# A helical minibinder against a Nudix hydrolase domain

The surface covered by the binder is a patch of strands and loops on a Nudix hydrolase domain-containing protein. It offers a leucine side chain, exposed backbone groups, charged residues and a small polar loop. Two helices of the 71-residue minibinder lie across it.

Target sequence: MNIEQYISIIEEKITDPTSGLPEEIFLLISRISPMINVDLFIKNSQNEVLLTWRQKGQVYPEGWHIPGGIIRYKEKILDRVHKVAKNELSCKISSDNEPMEINEIMLNQKNRGHFISLLFSCKLLTELPKKLKYVEGIPQIGQWKWHKICPKDIILPHRVYEKFFT

Starting binder: GYKELYDEAYPFAVAAANFFERALVNEPGKYSPKQLEGLEEAERETQRIRSIIFDTIEEAAEEAKARGEPN

Co-folded model of the target and the binder:
């Protein structure tokens, strides 16, 4: 079987790439290609930054992170920005039309090792889910908190954005 | 329909958010400390009310879809 035949078999497993990819195929692509993601830099009127608690990565511990998501095949950049707000934060936001920074994030990990991060300045239009507000103790995955300064336990890939906290 | 209600409500929400940013972040010196407290409370109430409005629009759209009605 030649490479073209193997590719055809893989493509038969992809029903609609605009809706996402089967996990195994996504992970294959993540090992051989850069991925493009949006990150939502949401500030409130007290100049605090919204972070959510993320599970550990392959090479970094769990920690606070800027909410984000990978752009799907043929998806508009700003559509993913609004979908991240809806799907991860259960809220509505307004967003600048252009990213405030583009950053390459390269991690020494097998899967998901190369991102082009498009950082968007956003404002909160609606409440965040009260059930997911961090109050105290060990944070749980998906909890949110406003941060005045960049926390020491921000995930490694997002330390690069410390300069935007103040 | 749902889309029309959303398209009408969303720009109003954005305009309100821009007003609060201008007042509280960019030009706070135009206001007394008590006025700033009032504006902060108004911003929070606006966000709360917008949550109710958008949730209501989305619930109505889901109910119409469940009945097979065009939106």
């Amino acid at each position: 079987m030649n490479i073209e035949q193997y590719i055809s078999i893989i493509e038969e497993k992809i029903t609609d790439p605009t809706s996402g990819l089967p996990e195994e195929i996504f992970l294959l692509i993540s090992r051989i290609s850069p991925m493009i993601n949006v990150d939502l830099f949401i500030k409130n009127s007290q100049n605090e930054v919204l972070l959510t608690w993320r599970q550990k990565g392959q090479v970094y511990p769990e920690g606070w992170h800027i909410p984000g998501g990978i752009i799907r095949y043929k998806e508009k950049i700003l559509d993913r920005v609004h979908k991240v707000a809806k799907n991860e934060l259960s809220c509505k936001i307004s967003s600048d039309n252009e990213p405030m920074e583009i950053n390459e994030i390269m991690l020494n990990q097998k899967n998901r090792g190369h991102f082009i991060s498009l950082l968007f300045s956003c404002k909160l239009l609606t409440e965040l889910p009260k059930k997911l507000k961090y109050v105290e103790g060990i944070p749980q995955i998906g909890q949110w908190k406003w941060h005045k300064i960049c926390p020491k336990d921000i995930i490694l890939p997002h330390r690069v954005y410390e300069k935007f906290f103040t | 329909g749902y889309k029309e209600l959303y398209d009408e409500a969303y720009p109003f929400a954005v305009a309100a958010a821009n007003f609060f940013e201008r007042a509280l972040v960019n030009e706070p010196g135009k206001y007394s400390p008590k006025q700033l407290e009032g504006l902060e409370e108004a911003e929070r109430e606006t966000q709360r009310i917008r949550s109710i409005i958008f949730d209501t629009i989305e619930e109505a759209a889901e109910e119409a879809k469940a009945r097979g009605e065009p939106n």

Initially, binder helix 1 rests Y10, A13 and V14 against target L125, pairs E21 with target K123, and reaches target S45. Helix 2 runs past target T126 and E127, and both helices contact target K92.

All structures and outcomes here come from computer prediction, not laboratory measurement. Each round makes one substitution in the best design so far.

## Round 1: E58R

E58R underperforms the starting design in silico by a wide margin. On helix 2, E58 forms a salt bridge with target K92, whereas the arginine variant has no reliable predicted binding mode. Reversing the charge plausibly turns attraction to the lysine into repulsion.

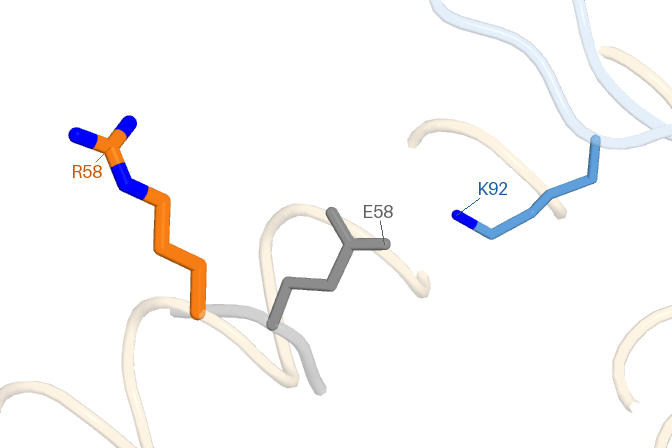
E58R overlaid on the earlier pose near target K92, with the old side chain gray, the new one orange and target residues blue. Only one of the repeated predictions is pictured each time, with dashes for its possible hydrogen bonds; the text goes by what most predictions agree on, which may be fewer bonds.

## Round 2: A13L

A13L is predicted to destabilize the complex severely. The methyl group of A13, on helix 1, sits against target L125; with leucine there, the binder cannot be placed with confidence. Although leucine suits a nonpolar neighbor chemically, there is probably too little room for it.

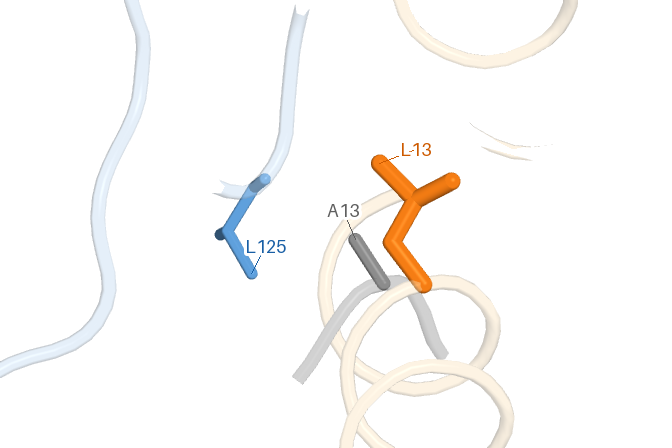
A13L superimposed on the earlier pose, with target L125.

## Round 3: Q47L

Q47L outperforms the starting design in silico and becomes the best design so far. On helix 2, Q47 lies against target T126 and shares a backbone-to-backbone hydrogen bond with E127. L47 loses that bond but nestles against target L124, L125 and T126. The added nonpolar contact appears to more than repay the loss.

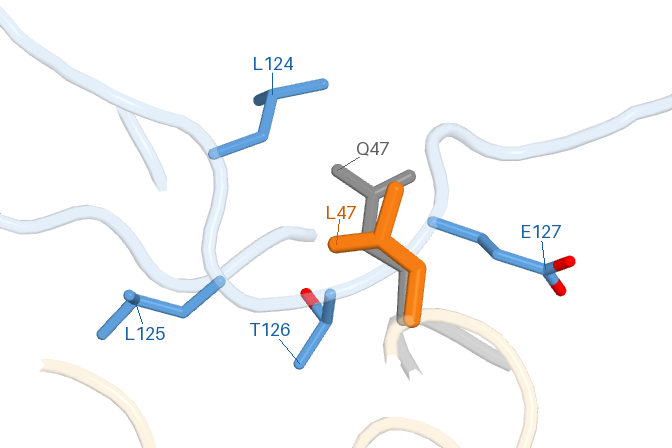
Q47L beside target L124, L125, T126 and E127.

## Round 4: Y6W

Y6W is predicted to be strongly destabilizing. Y6, early in helix 1, leans on target K92, and the tryptophan variant yields no trustworthy arrangement. Aromatic rings often lie well along a lysine's carbon chain, but the larger indole may not fit this spot.

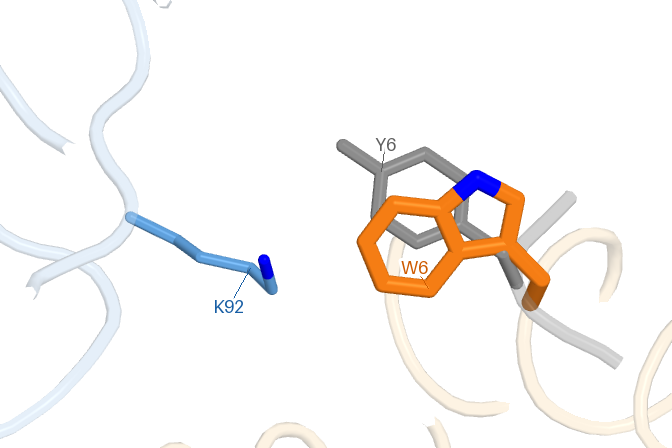
Y6W overlaid on the earlier pose, next to target K92.

## Round 5: A17G

In silico, A17G greatly underperforms the best design so far. A17, on helix 1, only grazes target K123, L124 and L125, yet glycine leaves the docking uncertain. Such light contacts hardly explain the result; glycine's flexibility may weaken the helix.

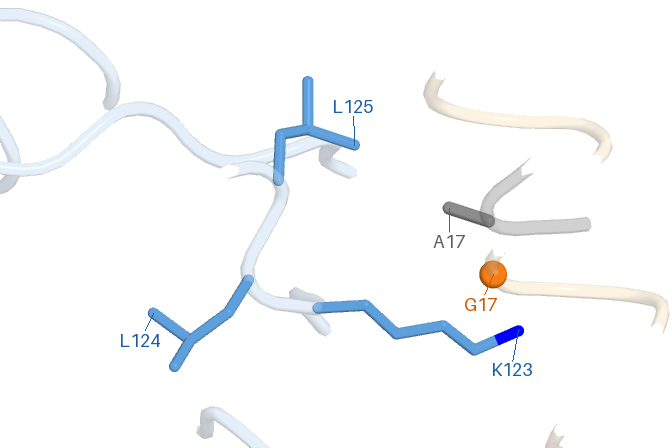
A17G with target K123, L124 and L125.

## Round 6: A17P

For A17P, the prediction is a major destabilization of the complex. Where alanine brushes target residues 123 to 125, proline gives no dependable binding geometry. It lacks the amide hydrogen needed for helical hydrogen bonding and probably distorts helix 1.

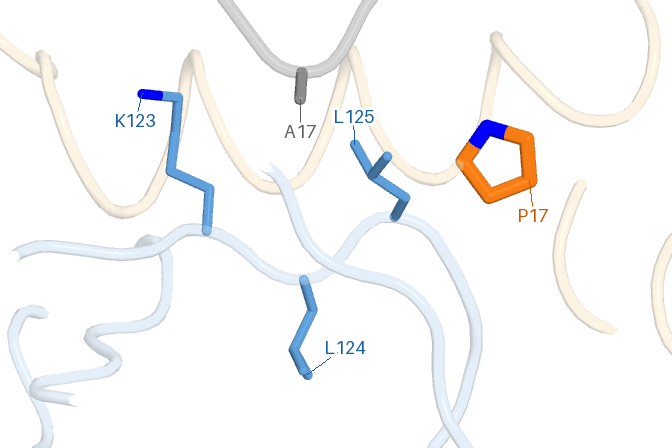
A17P placed on the earlier pose, facing target K123, L124 and L125.

## Round 7: E21P

E21P underperforms heavily in silico. E21, on helix 1, lies along target K123 and forms a salt bridge with it, while the proline variant cannot be docked convincingly. The substitution removes the charge and may also bend the helix, and these effects cannot be separated here.

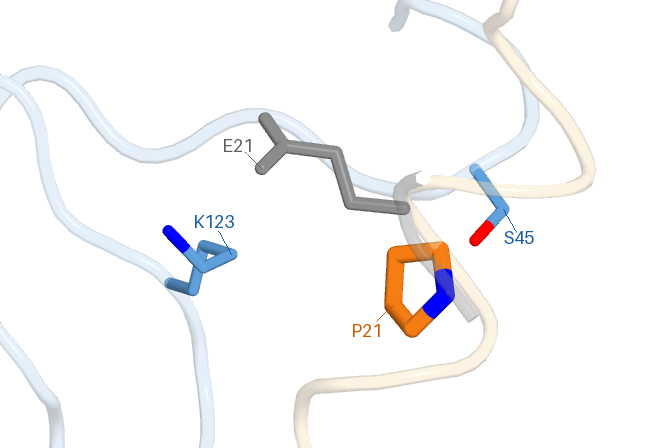
E21P superimposed on the earlier pose, near target S45 and K123.

## Round 8: E4A

E4A is predicted to stabilize the complex, and it joins Q47L in the best design so far. Neither glutamate nor alanine at this position, near the start of helix 1, keeps a lasting contact with the target, so contacts do not explain the gain. Alanine's preference for helices might contribute.

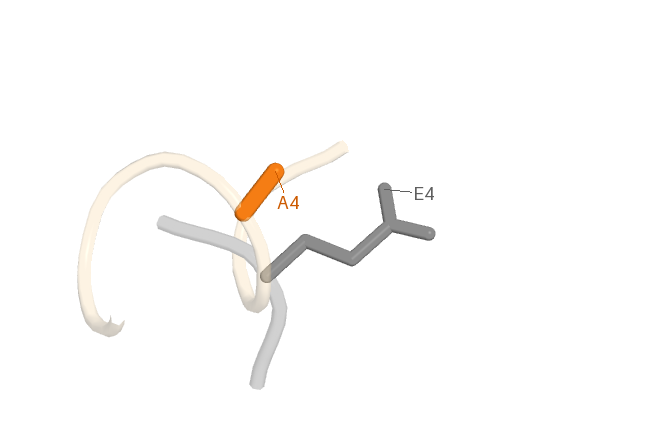
E4A, with no target residue close enough to be drawn.

## Round 9: V25T

A large destabilization is predicted for V25T. V25, on helix 1, rests against target S45, and threonine leaves the binder's position unresolved. The two side chains are similar in shape, suggesting that this contact prefers a methyl to a hydroxyl, even beside a serine.

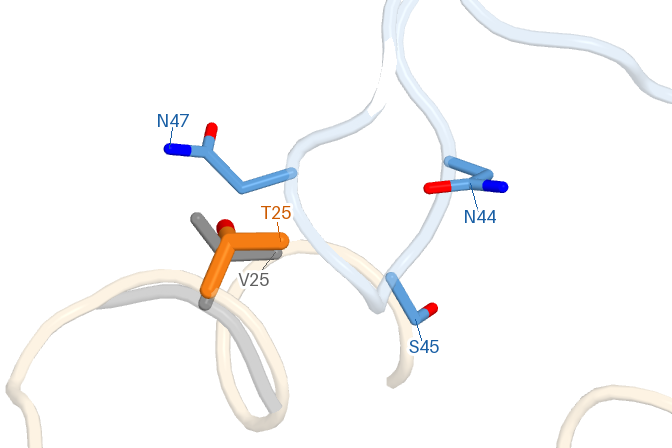
V25T overlaid on the earlier pose, beside target N44, S45 and N47.

## Round 10: S51N

S51N markedly underperforms in silico. Like serine, asparagine at this helix 2 position hydrogen-bonds to the backbone of target E127, and it adds packing against T126 and E127. However, binder L47 loses its contact with target L125. The larger side chain may nudge the helix away from a more valuable interaction.

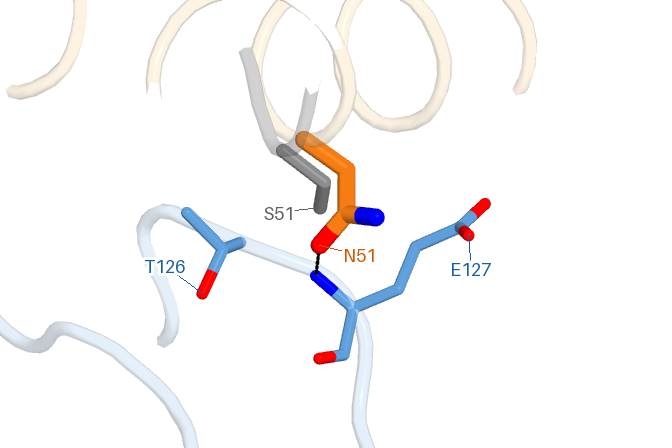
S51N with target T126 and E127.

## Round 11: A17S

A17S is predicted to destabilize the complex, though less than glycine or proline did. In the best design so far, A17 now sits against target K123, whereas serine only skims K123, L124 and L125. All three replacements favor helices less than alanine does, which could account for their shared direction.

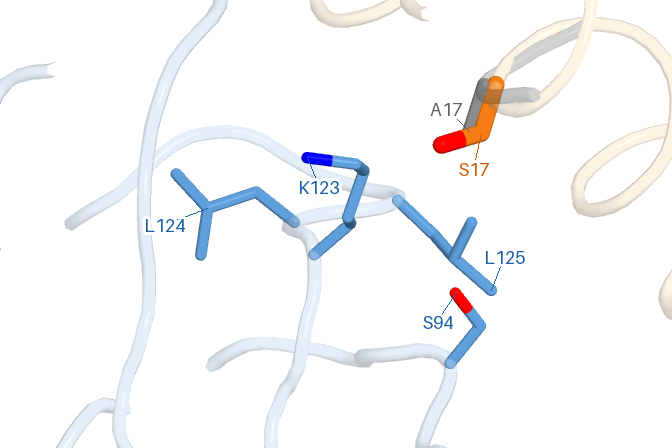
A17S among target S94, K123, L124 and L125.

## Round 12: R44A

R44A underperforms the best design so far in silico. R44, on helix 2, makes only glancing contact with target E127, and alanine makes no persistent contact. Binder R50, which in the best design so far lies against target L125 and hydrogen-bonds to its backbone, also loses both interactions. The arginine at 44 may help position the helix through attraction to E127.

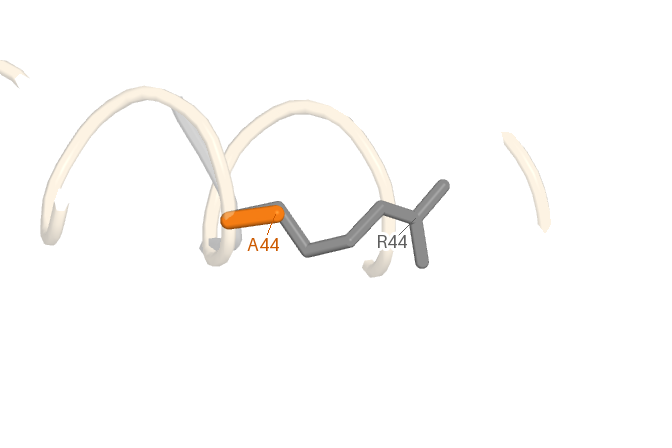
R44A, with no target residue within drawing range.

## Round 13: R44S

The predicted effect of R44S is to destabilize the complex. Serine retains the faint contact with target E127, so contacts alone do not explain the decline. Both replacements of R44 give up its length and positive charge, either of which could matter near a glutamate.

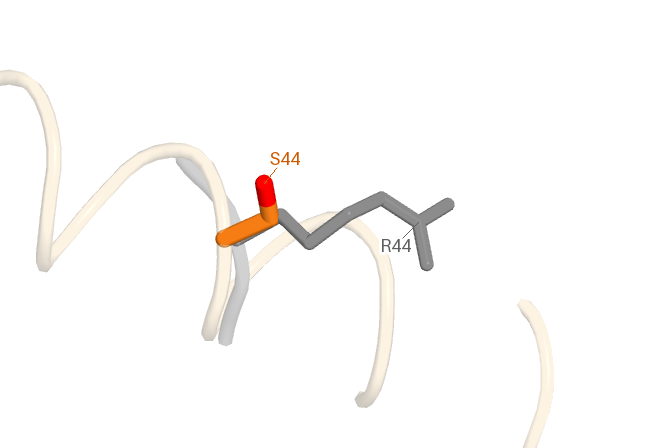
R44S, with no target residue near enough to appear.

## Round 14: S51Y

With S51Y, the binder underperforms drastically in silico. Serine's hydrogen bond to the backbone of target E127 gives way to a complex with no credible predicted geometry. Together with the asparagine result, this suggests that position 51 has space only for a small side chain.

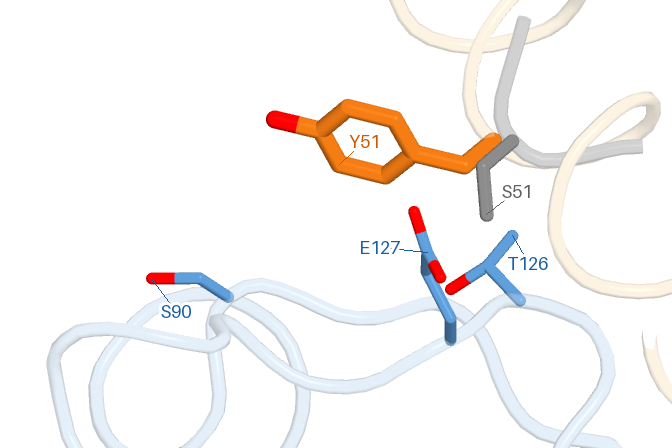
S51Y laid over the earlier pose, near target S90, T126 and E127.

## Round 15: R50K

R50K leaves the predicted stability essentially unchanged and is not carried forward. On helix 2, lysine reproduces arginine's packing against target L125 and its hydrogen bond to that residue's backbone. These long, positively charged side chains appear interchangeable here.

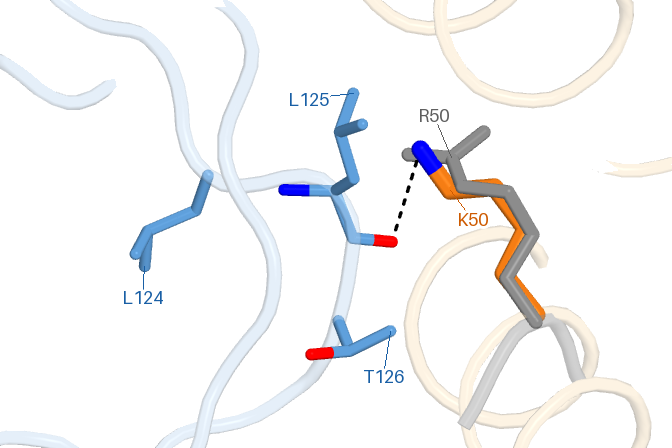
R50K alongside target L124, L125 and T126.

## Round 16: R50N

R50N outperforms the best design so far by a wide margin in silico and is kept. Asparagine preserves the hydrogen bond to the backbone of target L125 while giving up the packing against that residue. A short, neutral side chain may make the bond with less loss of flexibility than arginine or lysine, although the contacts alone do not explain so large a gain.

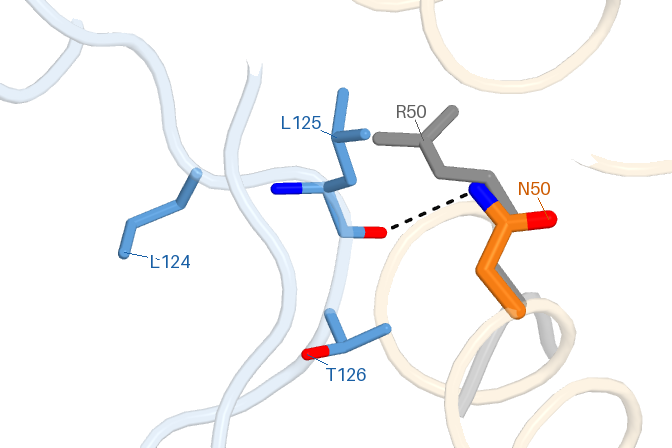
R50N alongside target L124, L125 and T126.

## The resulting design

The overall best design carries E4A, Q47L and R50N. It far outperforms the starting binder in silico, and its interface is predicted with confidence.

Final binder: GYKALYDEAYPFAVAAANFFERALVNEPGKYSPKQLEGLEEAERETLRINSIIFDTIEEAAEEAKARGEPN

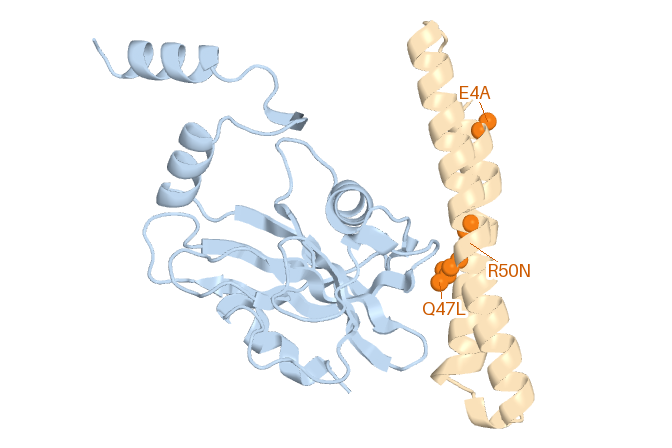
The whole final complex, with the target pale blue, the binder pale orange and the side chains that differ from the start as orange spheres.

## What this target wants from a binder

The predictions favor closely fitted nonpolar contacts around target L125, supplied by binder Y10, A13, V14 and L47. Leucine is preferred to glutamine at 47, while alanine is preferred at 13 and neighboring 17. The target's exposed backbone is met by hydrogen bonds from Y10 to I93, N50 to L125 and S51 to E127, with short polar side chains favored at 50 and 51.

Around this center, binder E21 pairs with target K123, Y6 and F54 flank target K92, and L24, V25 and E43 meet target S45. The predictions also favor keeping arginine at 44 and glutamate at 58, although the latter's salt bridge is not among the final contacts. Away from the interface, they prefer alanine to glutamate at 4.

They argue against added bulk at binder positions 6, 13 and 51, a positive charge at 58, threonine at 25, glycine or serine at 17, and proline at 17 or 21.